# Nanobody variants against a bacterial YcfA family protein

Target, a bacterial YcfA family protein: MTVVTGKALARALEKRGWSLLRISGSHHIYGKAGSIVRLSIPIHGSKPLKQGLARHLLKLADIDQEDI

Starting nanobody, numbered sequentially along the chain: QVQLVETGGGLVQPGGSLRLSCTASGFTISFGWMHWVRQAPGKGLEWLSSISSYGYYTSYADSVKGRFTISRDNAKNTLYLQMNSLQPDDTAVYFCARTQFRGLGYERAYWGQGTQVTVSS

Predicted complex (target, then binder):
Amino acid sequence: MTVVTGKALARALEKRGWSLLRISGSHHIYGKAGSIVRLSIPIHGSKPLKQGLARHLLKLADIDQEDI
Amino acid sequence: QVQLVETGGGLVQPGGSLRLSCTASGFTISFGWMHWVRQAPGKGLEWLSSISSYGYYTSYADSVKGRFTISRDNAKNTLYLQMNSLQPDDTAVYFCARTQFRGLGYERAYWGQGTQVTVSS
């Protein structure tokens, strides 16, 4: 997957048991039971995440990009 | 004060359909996962379905898969259960519930008071 949107990442997180905790501006904050990791995802309609940010968030979430 | 209120129960003939609603007040249902659970007369709680914060993930118990559909309308702060092909075994009090994390663990689940569904031939 060459382009990852904030919505696509949120969808992938929810499929893996992550829960939306709060919204701060455009940033949707996700967490998962038993983890202190928090993921802040800017969601702007269908706009893609910056490539570096998408890679960083996927790594923190332990998600292979091919599985999105 | 946090509150969940189920509506839409009633008496229906076998093969019929009902749509249950669960409206939240005092919190936003998108913050957390929502669930439907039922309790048949004289039995324990049976989990039926769950839906993630924005609805990208849903899951169902085998007993209702294909007949029941969970959905949510976050703008109306409301959870739904569409129940089709109802049978007498579906007779129960139906509850919605919400789960959410706080820190490293779960907060206690919030439950509604329930709505009665009776399927009678």

All structures and binding outcomes here were predicted by computation, and none was measured.

## CDR1 and CDR3 along the target's strands

Trial 1 combined F31I, W33M and F101W. Set against the starting design, predicted affinity came out far behind. The binder's Phe31 had lain along target strand residues Leu20 to Ile23, Trp33 had hydrogen-bonded to the backbone of target Trp18, and Phe101 had covered target Ser19 and Gly31 to Ala33. The variant had no reliable pose to show which aromatic change mattered, and the start remained the working design.

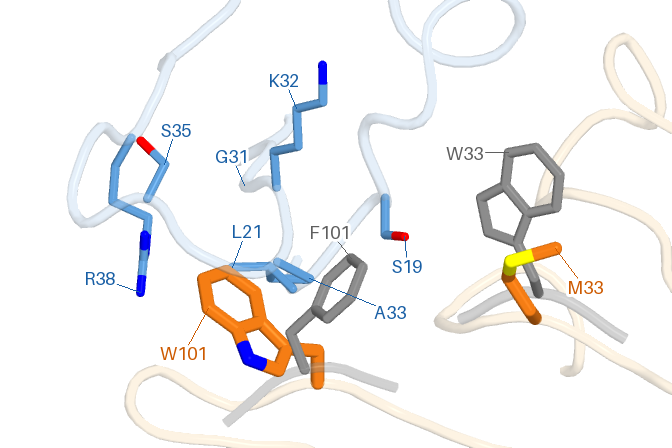
F101W and W33M near target Ser19, Lys32 and Ala33, with old side chains gray, new ones orange and target residues blue. Each close-up shows one of several predicted models, with close polar atoms joined by dashes; the text goes by what most predictions agree on, which may be fewer bonds.

Trial 2 paired F101V with G103D. Were the binder to take these on, the predicted result would be a large loss of binding. Valine offered less surface than the Phe101 ring, and aspartate added charge and restricted the backbone where Gly103 had hydrogen-bonded to target Arg38. Either could have hurt, but the complex was too uncertain to tell.

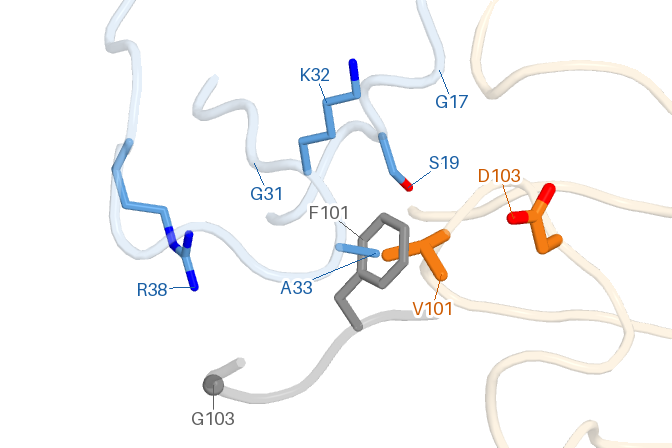
F101V and G103D overlaid on the earlier pose, near target Ser19, Ala33 and Arg38.

Trial 3 tested Y56N with Y106F; the computed verdict was detrimental. The binder's Tyr56 had rested on target helix residues Ala10, Arg11 and Glu14, and Tyr106 on target Ala33. Since phenylalanine preserved a ring and asparagine did not, lost helix coverage seemed the likelier cause, though no dependable structure supported this.

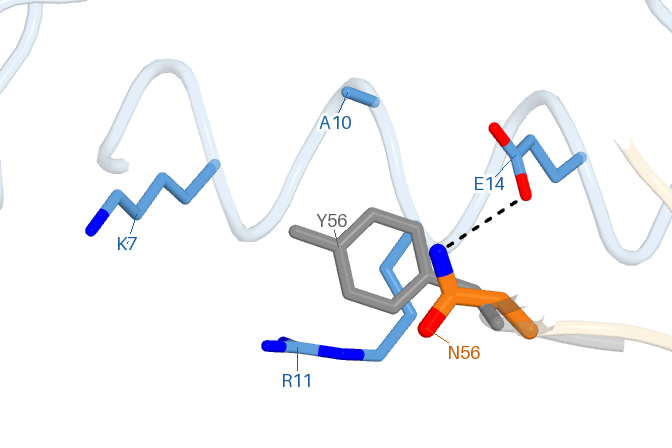
Y56N beside target Ala10, Arg11 and Glu14.

Trial 4 introduced G32Y and F101S. If both were made, binding would be expected to stay about the same. Position 32 lost its backbone hydrogen bond with target Leu20, and Ser101 only grazed target Ser19 and Ala33. New hydrogen bonds to target Ser19, from binder Trp33 and the Gln100 backbone, may have compensated. The working design was unchanged.

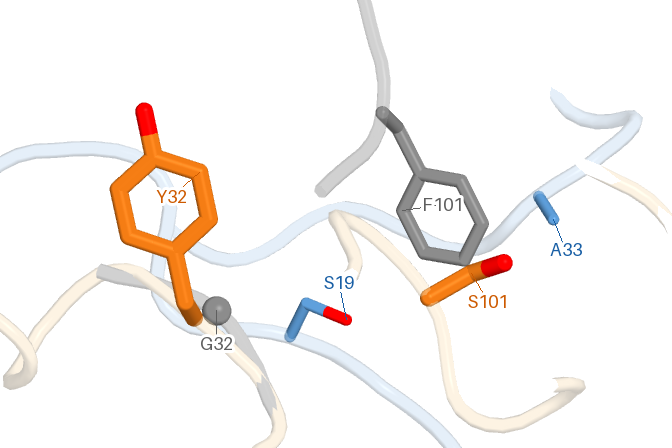
F101S and G32Y near target Ser19 and Ala33, with the old binder overlaid on the new pose.

## CDR2 at the target's helix, and the neighboring loops

Trial 5 combined G32N and Y56I. Modelled affinity fell far behind that of the working design, and the variant could not be placed reliably. Position 32 had just accepted tyrosine, which cast some suspicion on swapping the flat Tyr56 ring for a branched side chain against the target helix. Asparagine could still have carried its own cost.

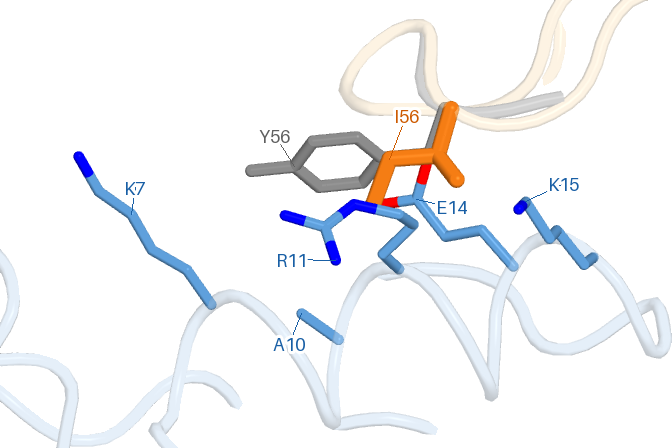
Y56I overlaid on the earlier pose, beside target Ala10, Arg11 and Glu14.

Trial 6 made S30L and Y57A. The predicted result was a large improvement in binding. In the binder, Leu30 packed against target Leu20, which serine had only brushed, while Ala57 gave up the tyrosine's packing on target Lys15. Binder Trp33 gained a hydrogen bond to target Ser19, and Ser53 and Gln100 each lost one. Burying leucine against leucine was a plausible benefit, although the mutations were not separated. Both entered the working design.

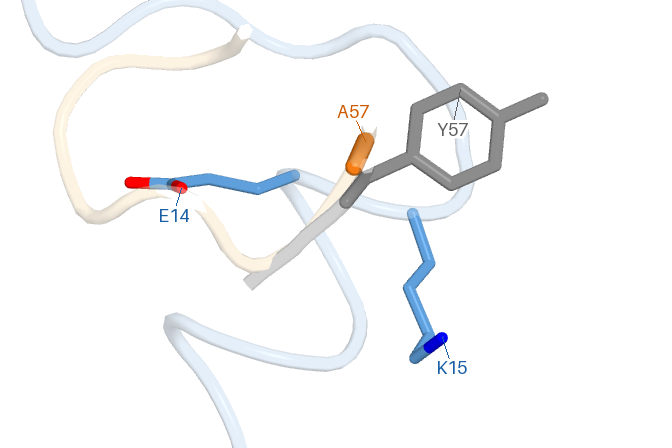
Y57A beside target Glu14 and Lys15.

Trial 7 tested L30V, F31I and F101I; the predicted effect was detrimental. The binder's Val30 still met target Leu20, but Ile31 no longer reached target Ile23, and Ile101 lost target Gly31. These smaller, β-branched side chains remained hydrophobic but apparently covered the strands less well.

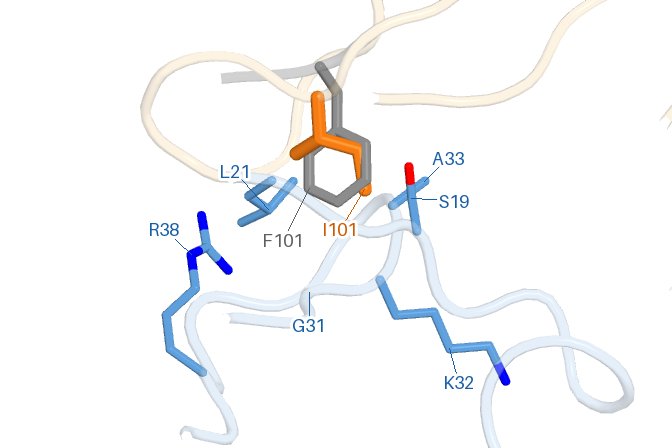
F101I among target Ser19, Leu21, Gly31 and Ala33.

Trial 8 introduced Y54E, Q100E and Y106S. With these made, binding would be expected to suffer. The binder's Glu54 retained its contacts with target Glu14 but lost the tyrosine's packing on target Leu20 and His28 and its hydrogen bond to His28. Glu100 lost the bond to the target's Leu20 backbone, and Ser106 made no lasting contact. A carboxylate beside target Glu14 may also have been repelled.

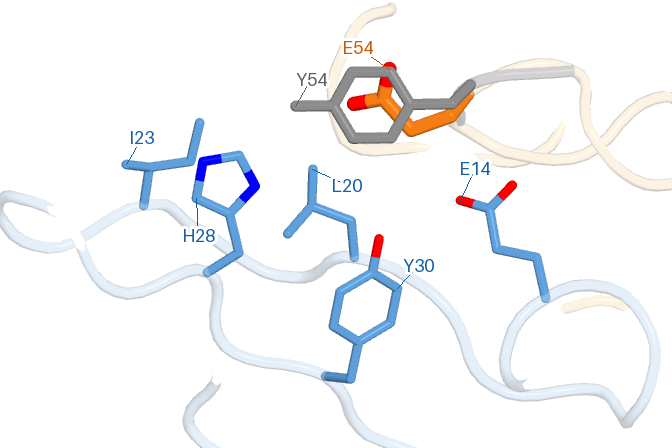
Y54E near target Glu14, Leu20 and His28.

Trial 9 paired F31G with L104I. Computed affinity came out far behind the working design's, with no trustworthy pose. Glycine removed the whole side chain that had spanned target Leu20 to Ile23, probably a greater disturbance than exchanging leucine for its isomer beside target Gly34 to Ile36.

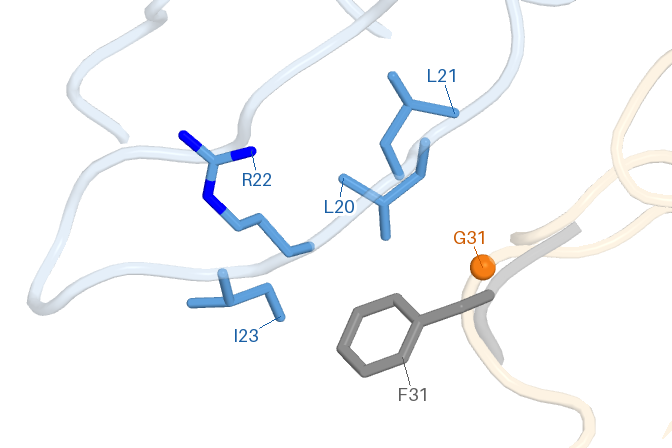
F31G beside target Leu20, Leu21, Arg22 and Ile23.

Trial 10 combined A57Y with L104I. Taking these on gave a predicted loss of binding. The binder's Ile104 kept the leucine's packing and added a backbone hydrogen bond to target Gly34. Tyr57 again leaned on target Lys15, while hydrogen bonds around target Ser19 and Leu20 rearranged, partly undoing the shifts of trial 6. This hinted that a small residue at 57 let the loops settle better, though the contacts alone did not explain the loss.

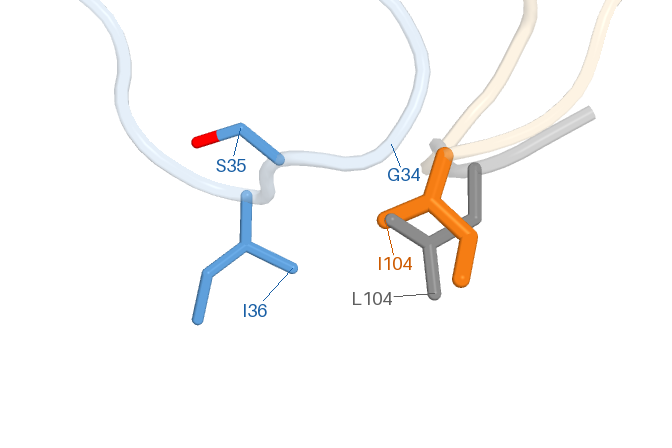
L104I beside target Gly34, Ser35 and Ile36.

Trial 11 tested F31I, W33H and S52K; the modelled verdict was strongly detrimental. The binder's small Ser52 had hydrogen-bonded to target Glu14. Lysine offered a complementary charge but may have been too long for the space, while the other two mutations shrank the side chains facing the target strand. No credible pose emerged to distinguish these effects.

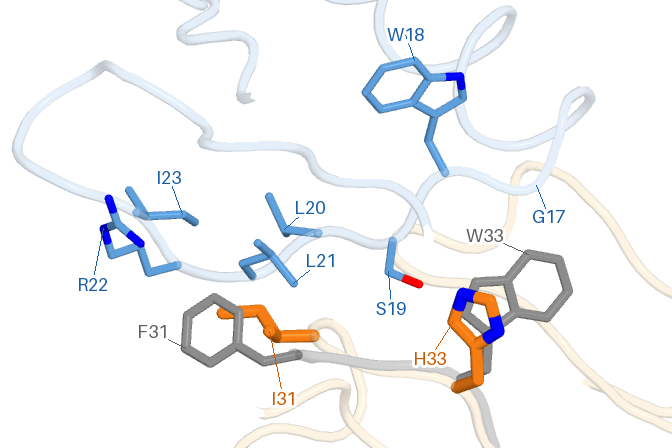
F31I and W33H overlaid on the earlier pose, along target Gly17 to Ile23.

Trial 12 introduced F31V, Y54F and Y56R. If these were made, binding would be severely compromised, by prediction. Binder position 31 lost reach, position 54 lost the hydroxyl suited to bonding with target His28, and position 56 brought a positive charge near target Arg11. These were only possible causes, since the variant's placement was unresolved.

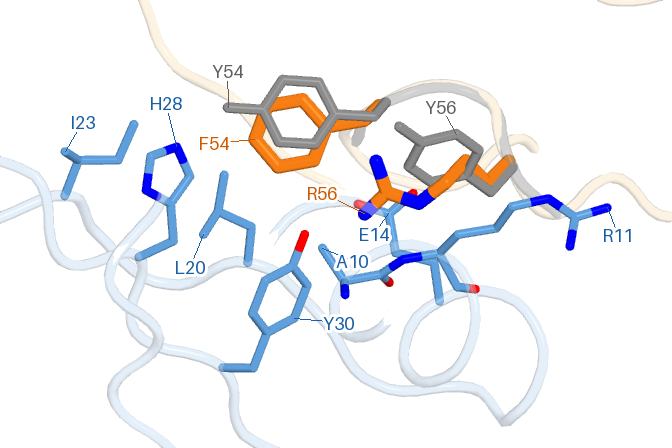
Y56R and Y54F overlaid on the earlier pose, near target Arg11, Glu14 and His28.

## The CDR3 edge and the surface around target Leu20

Trial 13 combined F31L, L104S and Y106D. Set against the working design, predicted affinity came out ahead. The binder's Leu31 covered target Leu20 to Arg22 but not Ile23, and neither Ser104 nor Asp106 held a steady contact. Elsewhere in CDR3, the Gln100 backbone gained a hydrogen bond to target Ser19, and Arg102 settled against target Gly17. With several contacts lost, the gain was not readily explained, though polar residues may have let the loop reposition. All three mutations were carried forward.

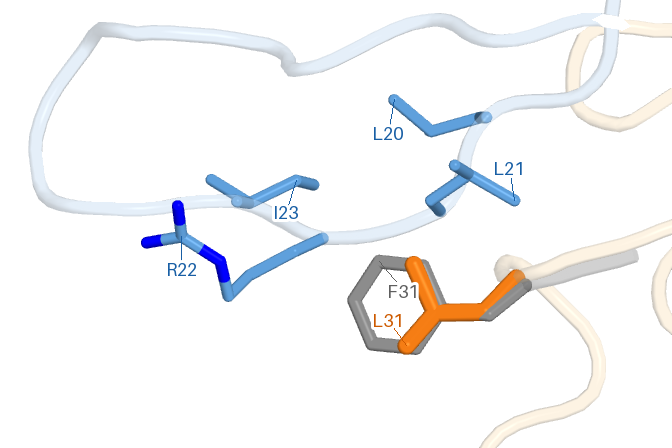
F31L beside target Leu20, Leu21, Arg22 and Ile23.

Trial 14 made Y54F and Y56L. The expected result was a loss of binding. The binder's Phe54 stayed on target Glu14 but lost both packing and hydrogen bonding with target His28, whereas Leu56 maintained packing on target Arg11 and Glu14. That pointed toward the Tyr54 hydroxyl, although binder Trp33 also lost its bond to the target's Trp18 backbone.

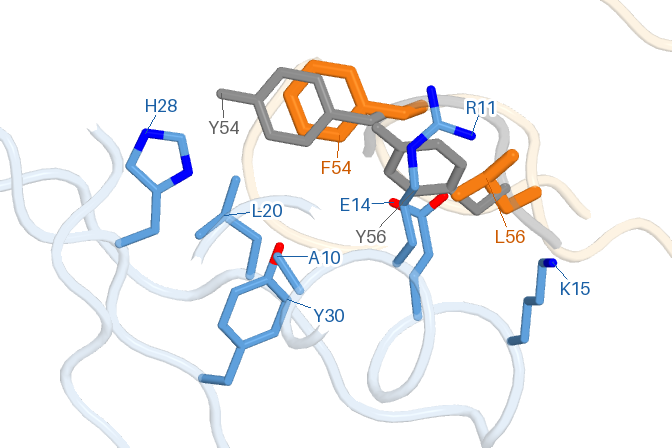
Y54F and Y56L near target Arg11, Glu14 and His28.

Trial 15 tested W33N with Q100K; the computed verdict was strongly detrimental. The binder's Asn33 still hydrogen-bonded to target Ser19 but lost the indole's packing on target Gly17 and Ser19 and its bond to the Trp18 backbone. Lys100 lost the backbone bond to target Ser19 and scarcely reached target Leu21. A small polar group seemed a poor substitute for a ring that both packed and donated a hydrogen bond.

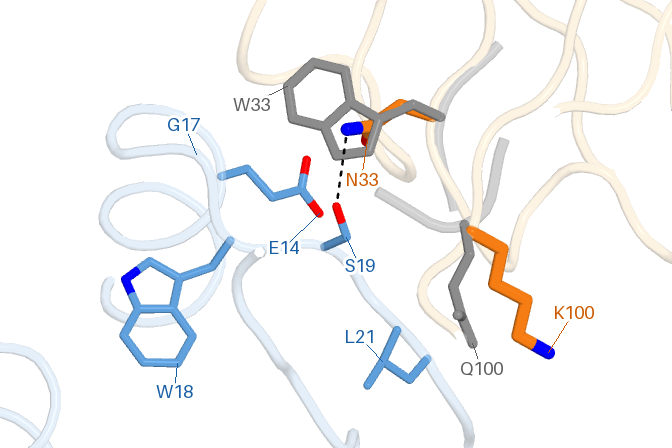
W33N and Q100K near target Gly17, Trp18, Ser19 and Leu21.

Trial 16 paired S52K with F101L. With both made, binding would be expected to weaken greatly. Binder Ser52 had bonded to target Glu14, and Phe101 had covered target Leu21, Lys32 and Ala33; the new contacts could not be established. Because position 101 had tolerated serine in trial 4, crowding by Lys52 was the more plausible cause.

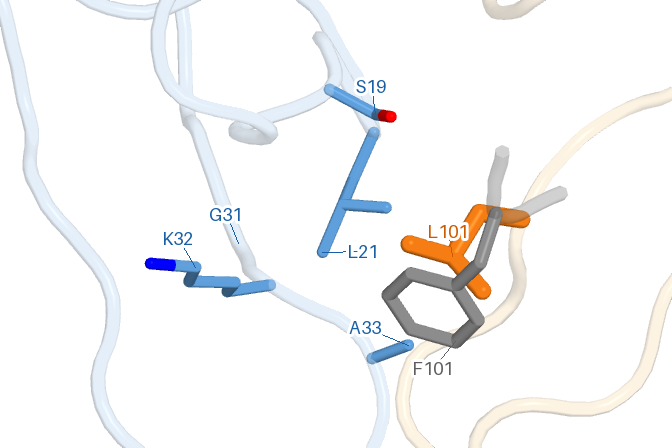
F101L near target Leu21, Lys32 and Ala33.

Trial 17 combined L31V and R102E. Predicted affinity trailed that of the working design. The binder's Val31 held only target Leu21, losing Leu20 and Arg22, and Glu102 merely skimmed target Gly17 and Ser19. Binder Trp33 again lost its bond to target Trp18. Valine appeared too short to span the strand, though the charge reversal may have contributed.

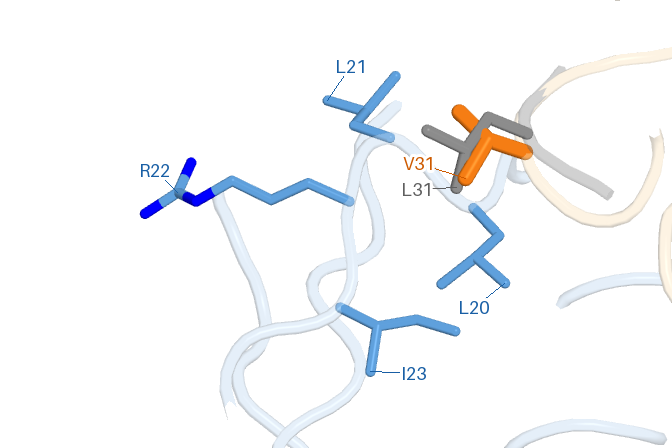
L31V beside target Leu20, Leu21 and Arg22.

Trial 18 made L31F and S53N. Were the binder to take these on, the modelled result would be improved binding. Its Phe31 once more reached target Ile23. Where Ser53 had only rested on target Leu20, Asn53 also hydrogen-bonded to that residue's backbone, packed on target Ser19 and bonded through its own backbone to target Glu14. Binder Tyr54, Tyr56 and Phe101 regained packing, though Gly32 lost its backbone bond. The longer amide and broader ring probably fitted the strand more fully, and both were kept.

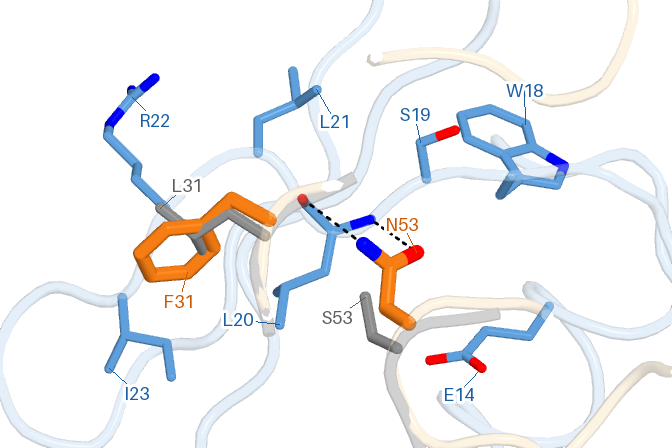
L31F and S53N near target Glu14, Ser19, Leu20 and Ile23.

Trial 19 tested W33P with S52R; the predicted verdict was strongly detrimental, and no convincing complex was obtained. Proline could not donate the hydrogen bonds that binder Trp33 had offered target Trp18 and Ser19. Arginine at 52, like lysine, may have been too bulky beside target Glu14.

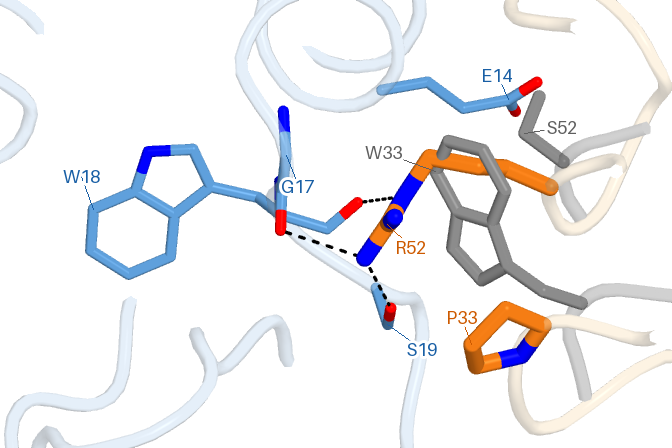
S52R and W33P near target Glu14, Gly17, Trp18 and Ser19.

## The whole interface

The best design was that of trial 18. It carried S30L, S53N, Y57A, L104S and Y106D, had a confidently modelled interface, and was predicted to bind far better than the start.

Final sequence: QVQLVETGGGLVQPGGSLRLSCTASGFTILFGWMHWVRQAPGKGLEWLSSISNYGYATSYADSVKGRFTISRDNAKNTLYLQMNSLQPDDTAVYFCARTQFRGSGDERAYWGQGTQVTVSS

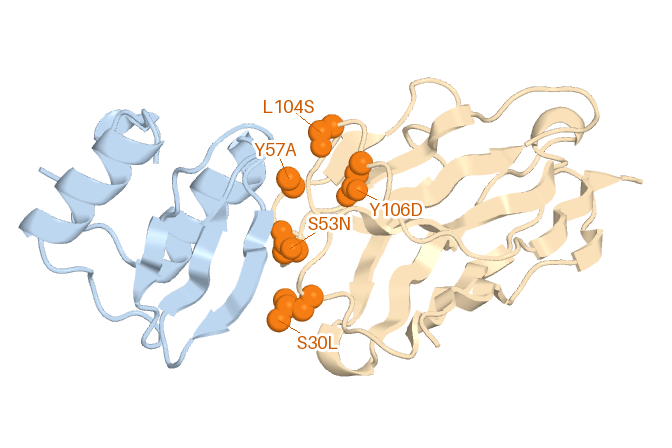
The final complex, with the target pale blue, the binder pale orange and side chains that differ from the start as orange spheres.

Every trial changed several residues, so preferences at single positions remained inferences. Along the target's Ser19 to Ile23 strand, the predictions favored hydrophobic reach combined with hydrogen bonds to the backbone: leucine at binder position 30, phenylalanine or leucine at 31, tryptophan at 33, asparagine at 53 and glutamine at 100. At the target helix, they favored a small Ser52 bonding to target Glu14, Tyr54 bridging to target His28, a flat Tyr56 and a small residue at 57. Binder Phe101 and Arg102 added packing, while positions 104 and 106 could be polar and make no steady contact.

The predictions disfavored variants with glycine or β-branched residues at binder position 31, replacements for Trp33, Tyr54 or Tyr56, or a charge at 100. They also disfavored those with a long basic side chain at 52, despite the acidic target residue beside it.